Client: I have a nanobody designed against ribonuclease VapC36 from Mycobacterium tuberculosis.

Target sequence: MIVDTSAVVALVQGERPHATLVAAALAGAHSPVMSAPTVAECLIVLTARHGPVARTIFERLRSEIGLSVSSFTAEHAAATQRAFLRYGKGRHRAALNFGDCMTYATAQLGHQPLLAVGNDFPQTDLEFRGVVGYWPGVA

Starting design: QVQLVESGGGLVRTGGSLRLSCAASGSTSSEFYVKWYRQAPGLQREWIATILDDGEASYASSVEGRFTGSRENEETVYLYLNNLEPEDTAVYYCEVYILFEFESYWGQGTQVTVSS

A model of the two together, with the target as the first chain:
Amino acid sequence: MIVDTSAVVALVQGERPHATLVAAALAGAHSPVMSAPTVAECLIVLTARHGPVARTIFERLRSEIGLSVSSFTAEHAAATQRAFLRYGKGRHRAALNFGDCMTYATAQLGHQPLLAVGNDFPQTDLEFRGVVGYWPGVA
Amino acid sequence: QVQLVESGGGLVRTGGSLRLSCAASGSTSSEFYVKWYRQAPGLQREWIATILDDGEASYASSVEGRFTGSRENEETVYLYLNNLEPEDTAVYYCEVYILFEFESYWGQGTQVTVSS
Repeated sequence: MIVDTSAVVALVQGERPHATLVAAALAGAHSPVMSAPTVAECLIVLTARHGPVARTIFERLRSEIGLSVSSFTAEHAAATQRAFLRYGKGRHRAALNFGDCMTYATAQLGHQPLLAVGNDFPQTDLEFRGVVGYWPGVA
Repeated sequence: QVQLVESGGGLVRTGGSLRLSCAASGSTSSEFYVKWYRQAPGLQREWIATILDDGEASYASSVEGRFTGSRENEETVYLYLNNLEPEDTAVYYCEVYILFEFESYWGQGTQVTVSS
């Protein structure tokens, strides 16, 4: 299962229902994976919210959920461009940004489902497991 | 179930100091992080500090060097507020995050008022 930054942020914030639903999806999966550039994005996002201790928070979370980090190759870079052309902001209602396109490329090339929070990825052709973007104001 | 008790707020003059406390009790693990926030009237809640279970801490730039968090024991975290200014006037909240459960709990808030 490929994990997006939005899922990690939901877990760290501990807000219901997103944190609970993301945790449940992880419990049903083996080998959760995040690509190296998605880890970098995640650390920057967490640093804005928690300061420099964000690295310690992220490493403890990684250990708790068994999250591994994968390489991001030239093939992934090419797939990122294809994702932008198909689903990118200003081109499609999914409105994928730079980070989203890299996460999309990782999930597509790995033939794996994607765990994320929000409405962007559900509008793509990726397989979602534990998708949670439908909850705010409705649940 | 975790229960939070915040205390230590009050009225203080500019340049003064206060010690806020966040006490978490319940059946949960002692491995929790405390995040401090404040909310001035008419403004959004602002993150100000994160204190980890081993005492490692981070601060917002608006309070760094003036505020210091410390872990008293497995249930209690202090936030020392030094060199207070009128713009520090707010309700201060603690949030306790429990990593093993991916859940957070909020206190009721404690008022800090800084007079000129």

How does it sit on the target?

Consultant: Every structure and outcome here is computed, and none rests on a binding measurement. Numbering runs sequentially along each chain, without an antibody scheme.

The nanobody covers a mostly helical surface. Its CDR1, CDR2 and framework Trp47 meet the target's stretch from Arg49 to Arg60. CDR3 lies across the target's Leu11, Ala23, Leu61, Glu64 and Ile65 and reaches the loop carrying Gly14 and Arg16. Each variant is compared with the reference, the best design so far, beginning with this one.

Client: What does Ser104Pro do in CDR3? The serine hydrogen-bonds to the backbone of the target's Gln13 and Gly14.

Consultant: It ranks far lower, with no reliable binding pose. Proline has neither a hydroxyl nor a backbone NH, and it restricts the chain, so it probably disrupts the pairing with that loop.

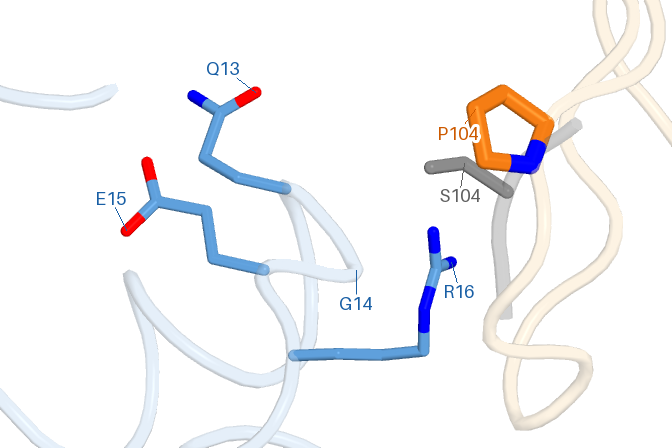
Ser104Pro beside the target's Gln13, Gly14 and Arg16, with the old side chain gray, the new one orange and target residues blue. Here and below, any dashes link polar atoms that lie close in one sampled model; the text goes by what most predictions agree on, which may be fewer bonds.

Client: And Tyr33Trp in CDR1, where the tyrosine rests on the target's Ile57?

Consultant: This variant ranks far higher and becomes the reference. Tryptophan keeps Ile57 and also reaches the target's Arg60. Its broader ring likely covers more of the helix, suiting both a hydrocarbon side chain and arginine's long stem.

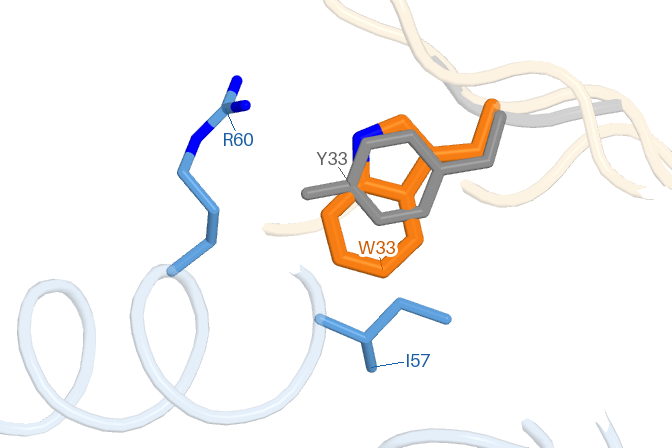
Tyr33Trp with the target's Ile57 and Arg60.

Client: The binder's Leu99, in CDR3, now touches the target's Arg60, Leu61 and Glu64. What about Leu99Met?

Consultant: The ranking is about the same, so leucine stays. Methionine meets the same residues, and one nonpolar chain of similar bulk seems to serve as well as the other.

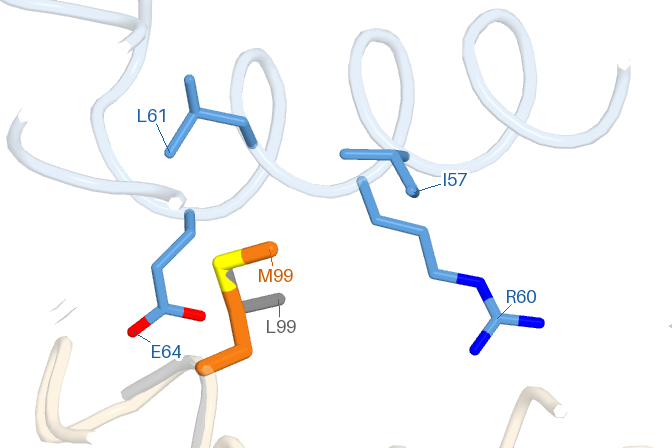
Leu99Met with the target's Arg60, Leu61 and Glu64.

Client: How does Leu52Thr fare? That CDR2 leucine lies against the target's Val53 and Thr56.

Consultant: Far lower than the reference. Threonine only grazes those residues, and the binder's Ser58 loses its hydrogen bond to the Val53 backbone. A shorter, more polar side chain probably leaves this patch poorly covered.

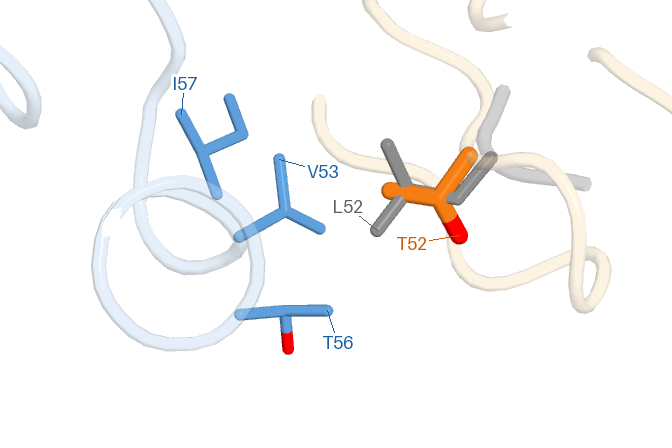
Leu52Thr with the target's Val53 and Thr56.

Client: Also in CDR2, Ser58 hydrogen-bonds to the backbone of the target's His50 and Val53 and sits against Gly51. What happens with Ser58Glu?

Consultant: The variant ranks far lower, and the prediction settles on no trustworthy pose. Serine fits close to the target's backbone, where a longer, charged glutamate likely cannot fit or make the same bonds.

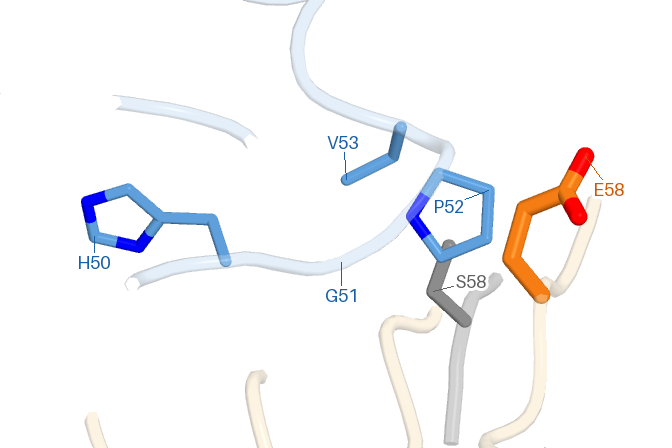
Ser58Glu with the target's His50, Gly51 and Val53.

Client: What about Leu99Lys, at the leucine that meets the target's Arg60, Leu61 and Glu64?

Consultant: That ranks lower. Lysine gives up leucine's packing and puts a positive charge near Arg60, and both may cost it.

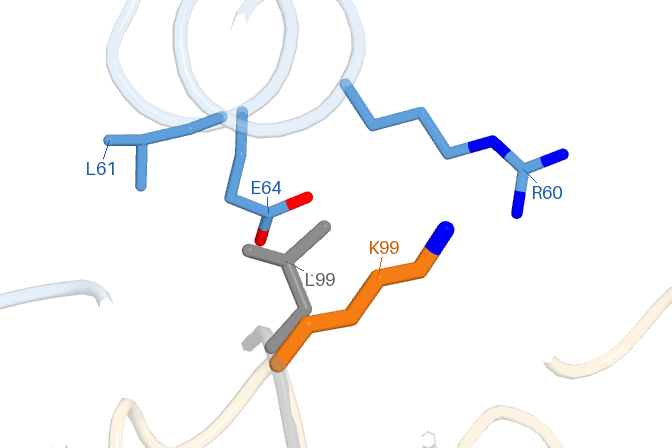
Leu99Lys with the target's Arg60, Leu61 and Glu64.

Client: Tyr97 in CDR3 hydrogen-bonds to the backbone of the target's Leu11 and presses on Leu11, Val12 and Gly14. How does Tyr97Ile compare?

Consultant: It falls far lower in the ranking. Isoleucine makes only faint contact with the target's Val12 and Gln13, and the hydrogen bond is gone. Tyrosine's reach, ring and hydroxyl may all matter, but this mutation cannot separate them.

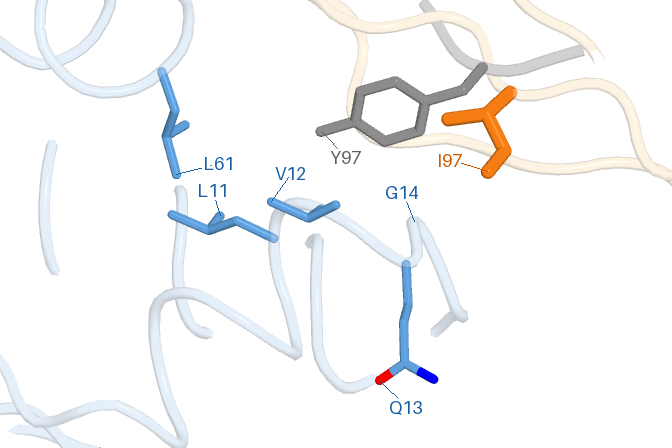
Tyr97Ile with the target's Leu11, Val12, Gln13 and Gly14.

Client: Suppose the leucine on the target's Val53 and Thr56 becomes valine, Leu52Val?

Consultant: The result ranks lower, though the drop is smaller than with threonine. Valine holds on to the target's Val53 but loses Thr56. Since valine and threonine are similar in shape, the pair suggests that both length and nonpolar character count here.

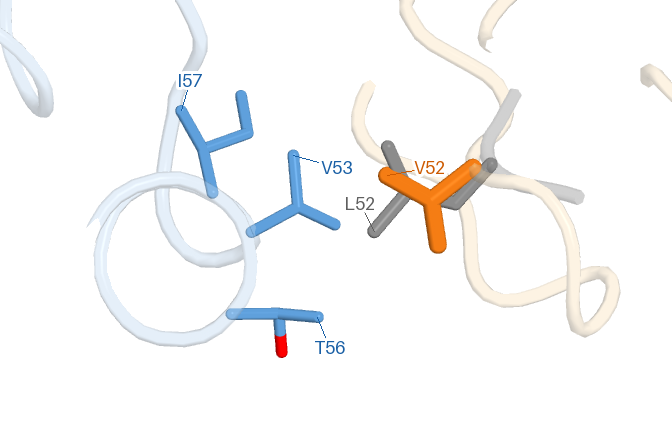
Leu52Val with the target's Val53 and Thr56.

Client: Glu103 in CDR3 forms a salt bridge with the target's Arg16. What does Glu103Tyr do?

Consultant: It ranks level with the reference, give or take, and is not kept. Tyrosine lies against Arg16 instead. Either that packing compensates, or the salt bridge contributes little.

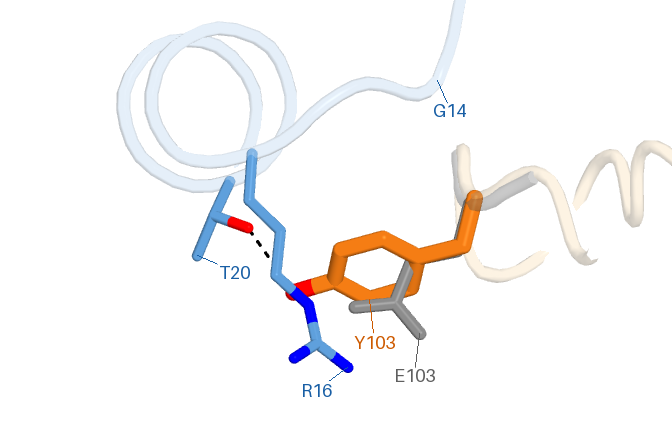
Glu103Tyr with the target's Gly14 and Arg16.

Client: And Phe102Trp? This CDR3 phenylalanine nestles among the target's Leu11, Ala23, Leu61, Glu64 and Ile65.

Consultant: Tryptophan ranks lower. It touches the same residues, but the binder's Leu99 loses contact with Leu61 and Glu64. The larger ring may crowd its neighbour in a largely nonpolar pocket that phenylalanine already fills.

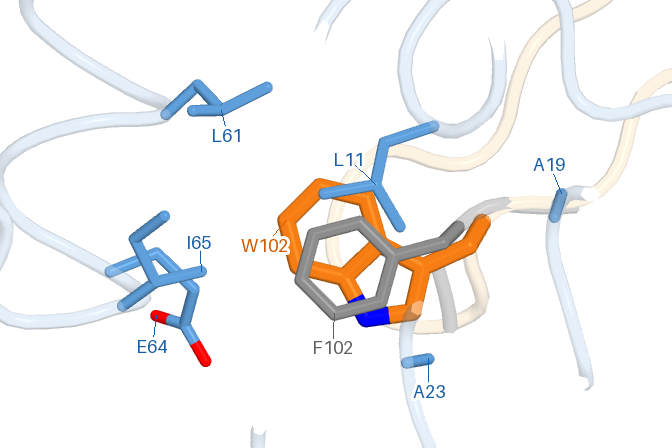
Phe102Trp with the target's Leu11, Ala23, Leu61, Glu64 and Ile65.

Client: What about Glu103Arg, reversing the charge of the glutamate paired with the target's Arg16?

Consultant: It ranks higher and is the new reference, carrying Trp33 and Arg103. The salt bridge gives way to two positive charges close together, so the local contacts do not explain the gain. Elsewhere, the binder's Leu52 picks up the target's Ile57, but that also happens with Tyr103, which brings no gain.

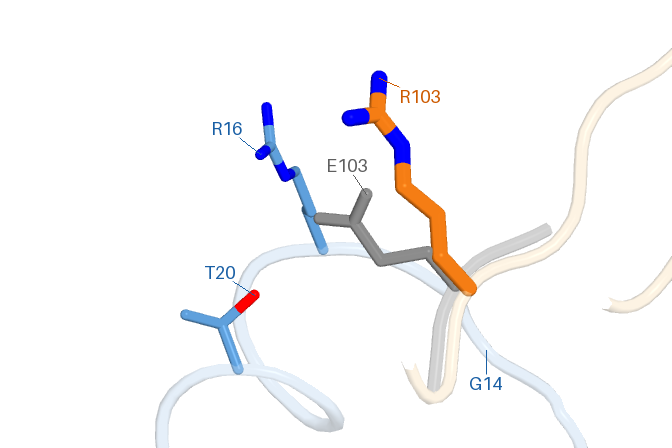
Glu103Arg with the target's Gly14 and Arg16.

Client: With that arginine now beside the target's Arg16, how does Arg103Asn do?

Consultant: Lower than the reference. Asparagine hardly reaches the target's Gly14 or Arg16. Removing the like charge is evidently not enough to help, and a side chain long enough to lie along Arg16 may matter more.

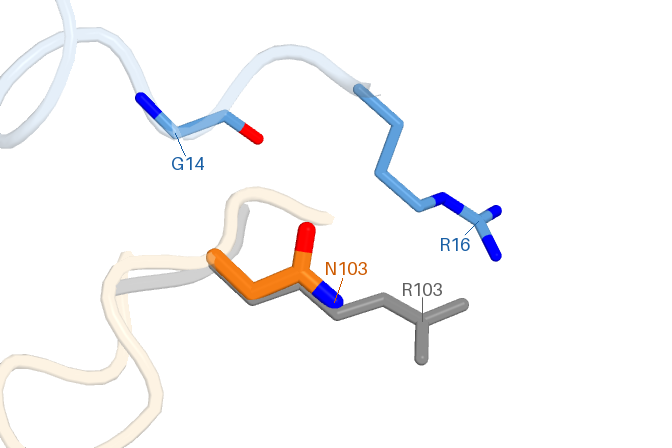
Arg103Asn with the target's Gly14 and Arg16.

Client: In CDR2, the binder's Thr50 touches the target's Val53. What comes of Thr50Ile?

Consultant: The variant ranks higher, so Ile50 joins Trp33 and Arg103 in the reference. Isoleucine settles against the target's His50 instead. The binder's Lys35 gains a hydrogen bond to the Val12 backbone and its Trp47 meets Arg49, while its Leu52 loses Val53 and Ile57 and its Asp54 loses a salt bridge with Arg60. Extra nonpolar surface against the histidine ring plausibly helps, though so many shifts leave the cause uncertain.

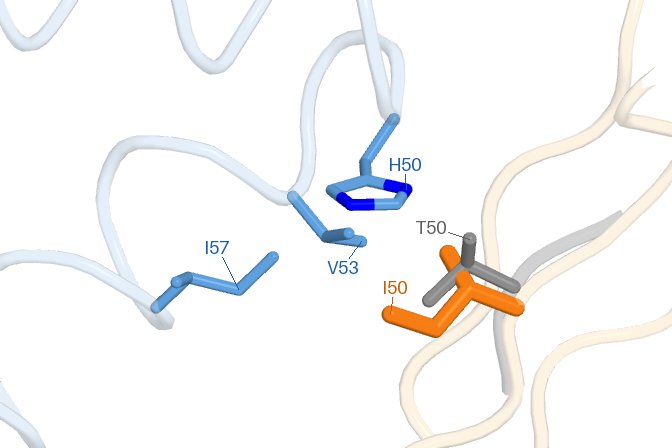
Thr50Ile with the target's His50 and Val53.

Client: How about Leu99Arg? The leucine still contacts the target's Arg60, Leu61 and Glu64.

Consultant: This one ranks lower. Arginine forms a salt bridge with Glu64, but it loses Leu61 and brings its charge close to Arg60. The new ion pair apparently cannot make up for that.

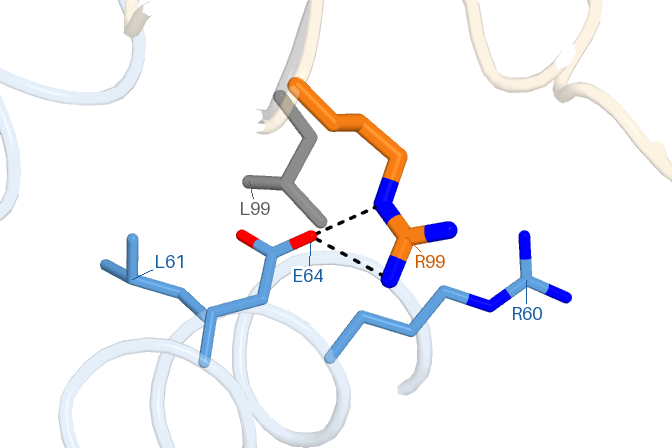
Leu99Arg with the target's Arg60, Leu61 and Glu64.

Client: And Leu99Asn, at the same leucine against the target's Arg60, Leu61 and Glu64?

Consultant: Asparagine also ranks lower, and it merely brushes Arg60 and Glu64. Being neutral, it shows that repulsion cannot account for every loss here. Lysine, arginine and asparagine all lose Leu61 while methionine keeps it, which points to nonpolar packing as the shared need.

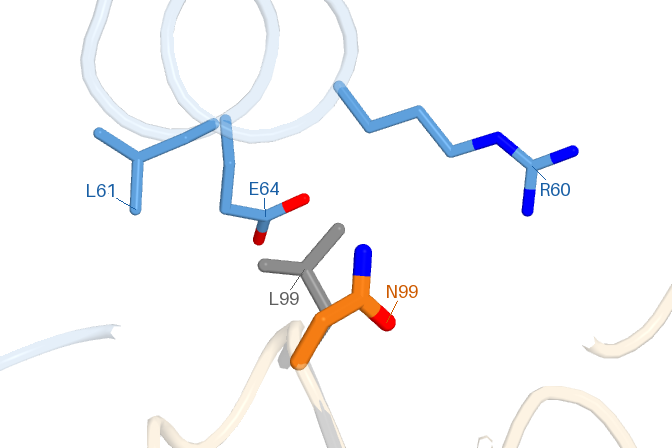
Leu99Asn with the target's Arg60, Leu61 and Glu64.

Client: What does Ser58Arg do to the serine bonded to the backbone of the target's His50 and Val53?

Consultant: It puts the design far lower. Arginine touches Val53 but makes neither hydrogen bond. The binder's Lys35 and Ile50 come away from His50, and its Trp47 from Arg49, as though the bulk pries that side of the interface open.

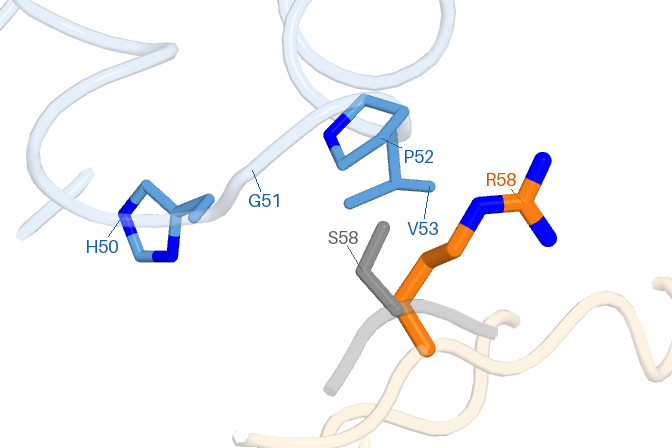
Ser58Arg with the target's His50, Gly51 and Val53.

Client: And Ser58Ile, replacing that serine and its backbone bonds with a nonpolar residue?

Consultant: It too ranks far lower, without a dependable pose. Negative, positive and nonpolar replacements all fare badly, so the likely requirement is serine's small size, its hydroxyl, or both.

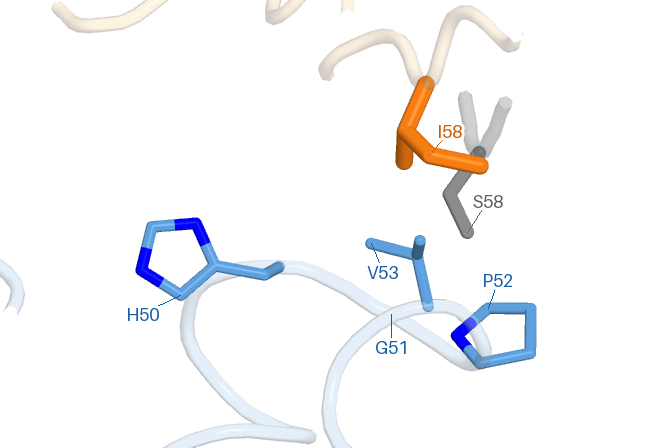
Ser58Ile with the target's His50, Gly51 and Val53.

Client: The binder's Asp53, in CDR2, has a salt bridge with the target's Arg60. What about Asp53Val?

Consultant: The ranking is essentially unchanged, and aspartate stays. The new valine has no consistent contact with the target, but the binder's Glu31 pairs with Arg60, which may make up for the lost bridge.

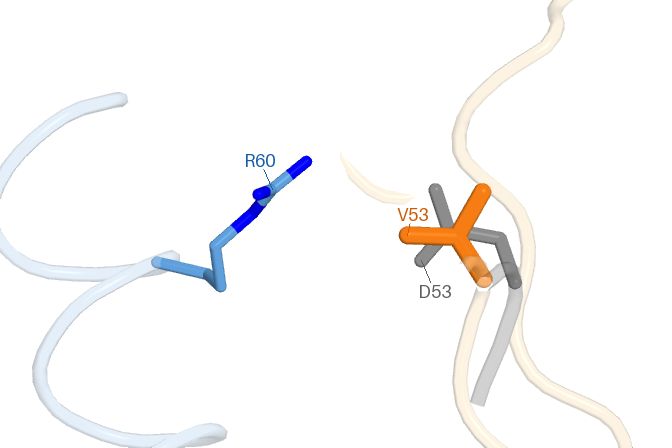
Asp53Val with the target's Arg60.

Client: Which design comes out best overall?

Consultant: The one with Tyr33Trp + Glu103Arg + Thr50Ile. It ranks far higher than the start and has a confidently predicted interface, though whether it really binds is unknown.

Final design: QVQLVESGGGLVRTGGSLRLSCAASGSTSSEFWVKWYRQAPGLQREWIAIILDDGEASYASSVEGRFTGSRENEETVYLYLNNLEPEDTAVYYCEVYILFEFRSYWGQGTQVTVSS

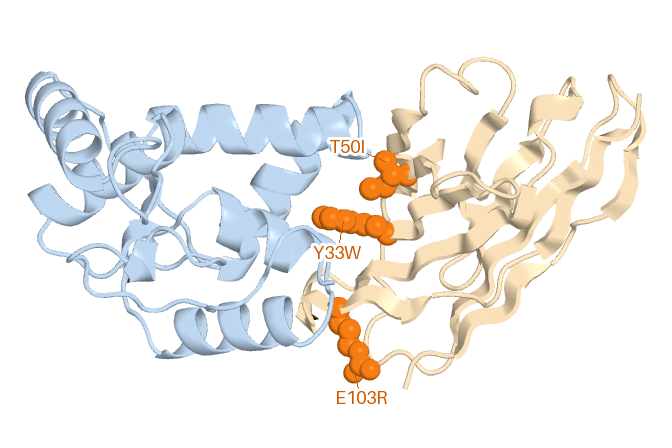
The whole final complex, with the target pale blue, the binder pale orange and the side chains that differ from the start as orange spheres.

Client: So what does this target want from a binder?

Consultant: The predictions favor close nonpolar packing on its helices, together with hydrogen bonds to its backbone. Those bonds come from the binder's Ser58 at the target's His50 and Val53, Tyr97 at Leu11, and Ser104 at Gln13 and Gly14. For packing, the binder does best with tryptophan at 33 over the target's Ile57 and Arg60, isoleucine at 50 against His50, leucine at 52 by Thr56, leucine or methionine at 99 on Leu61, and phenylalanine at 102 in the adjoining pocket.

Individual salt bridges appear to matter less. The binder's Asp53 is replaceable, and arginine is favored at 103 despite the target's nearby Arg16, for reasons that remain unclear.

The predictions argue against bulk at binder position 58, proline at 104, shorter side chains at 52, 97 or 103, polar or charged ones at 99, and a larger ring at 102.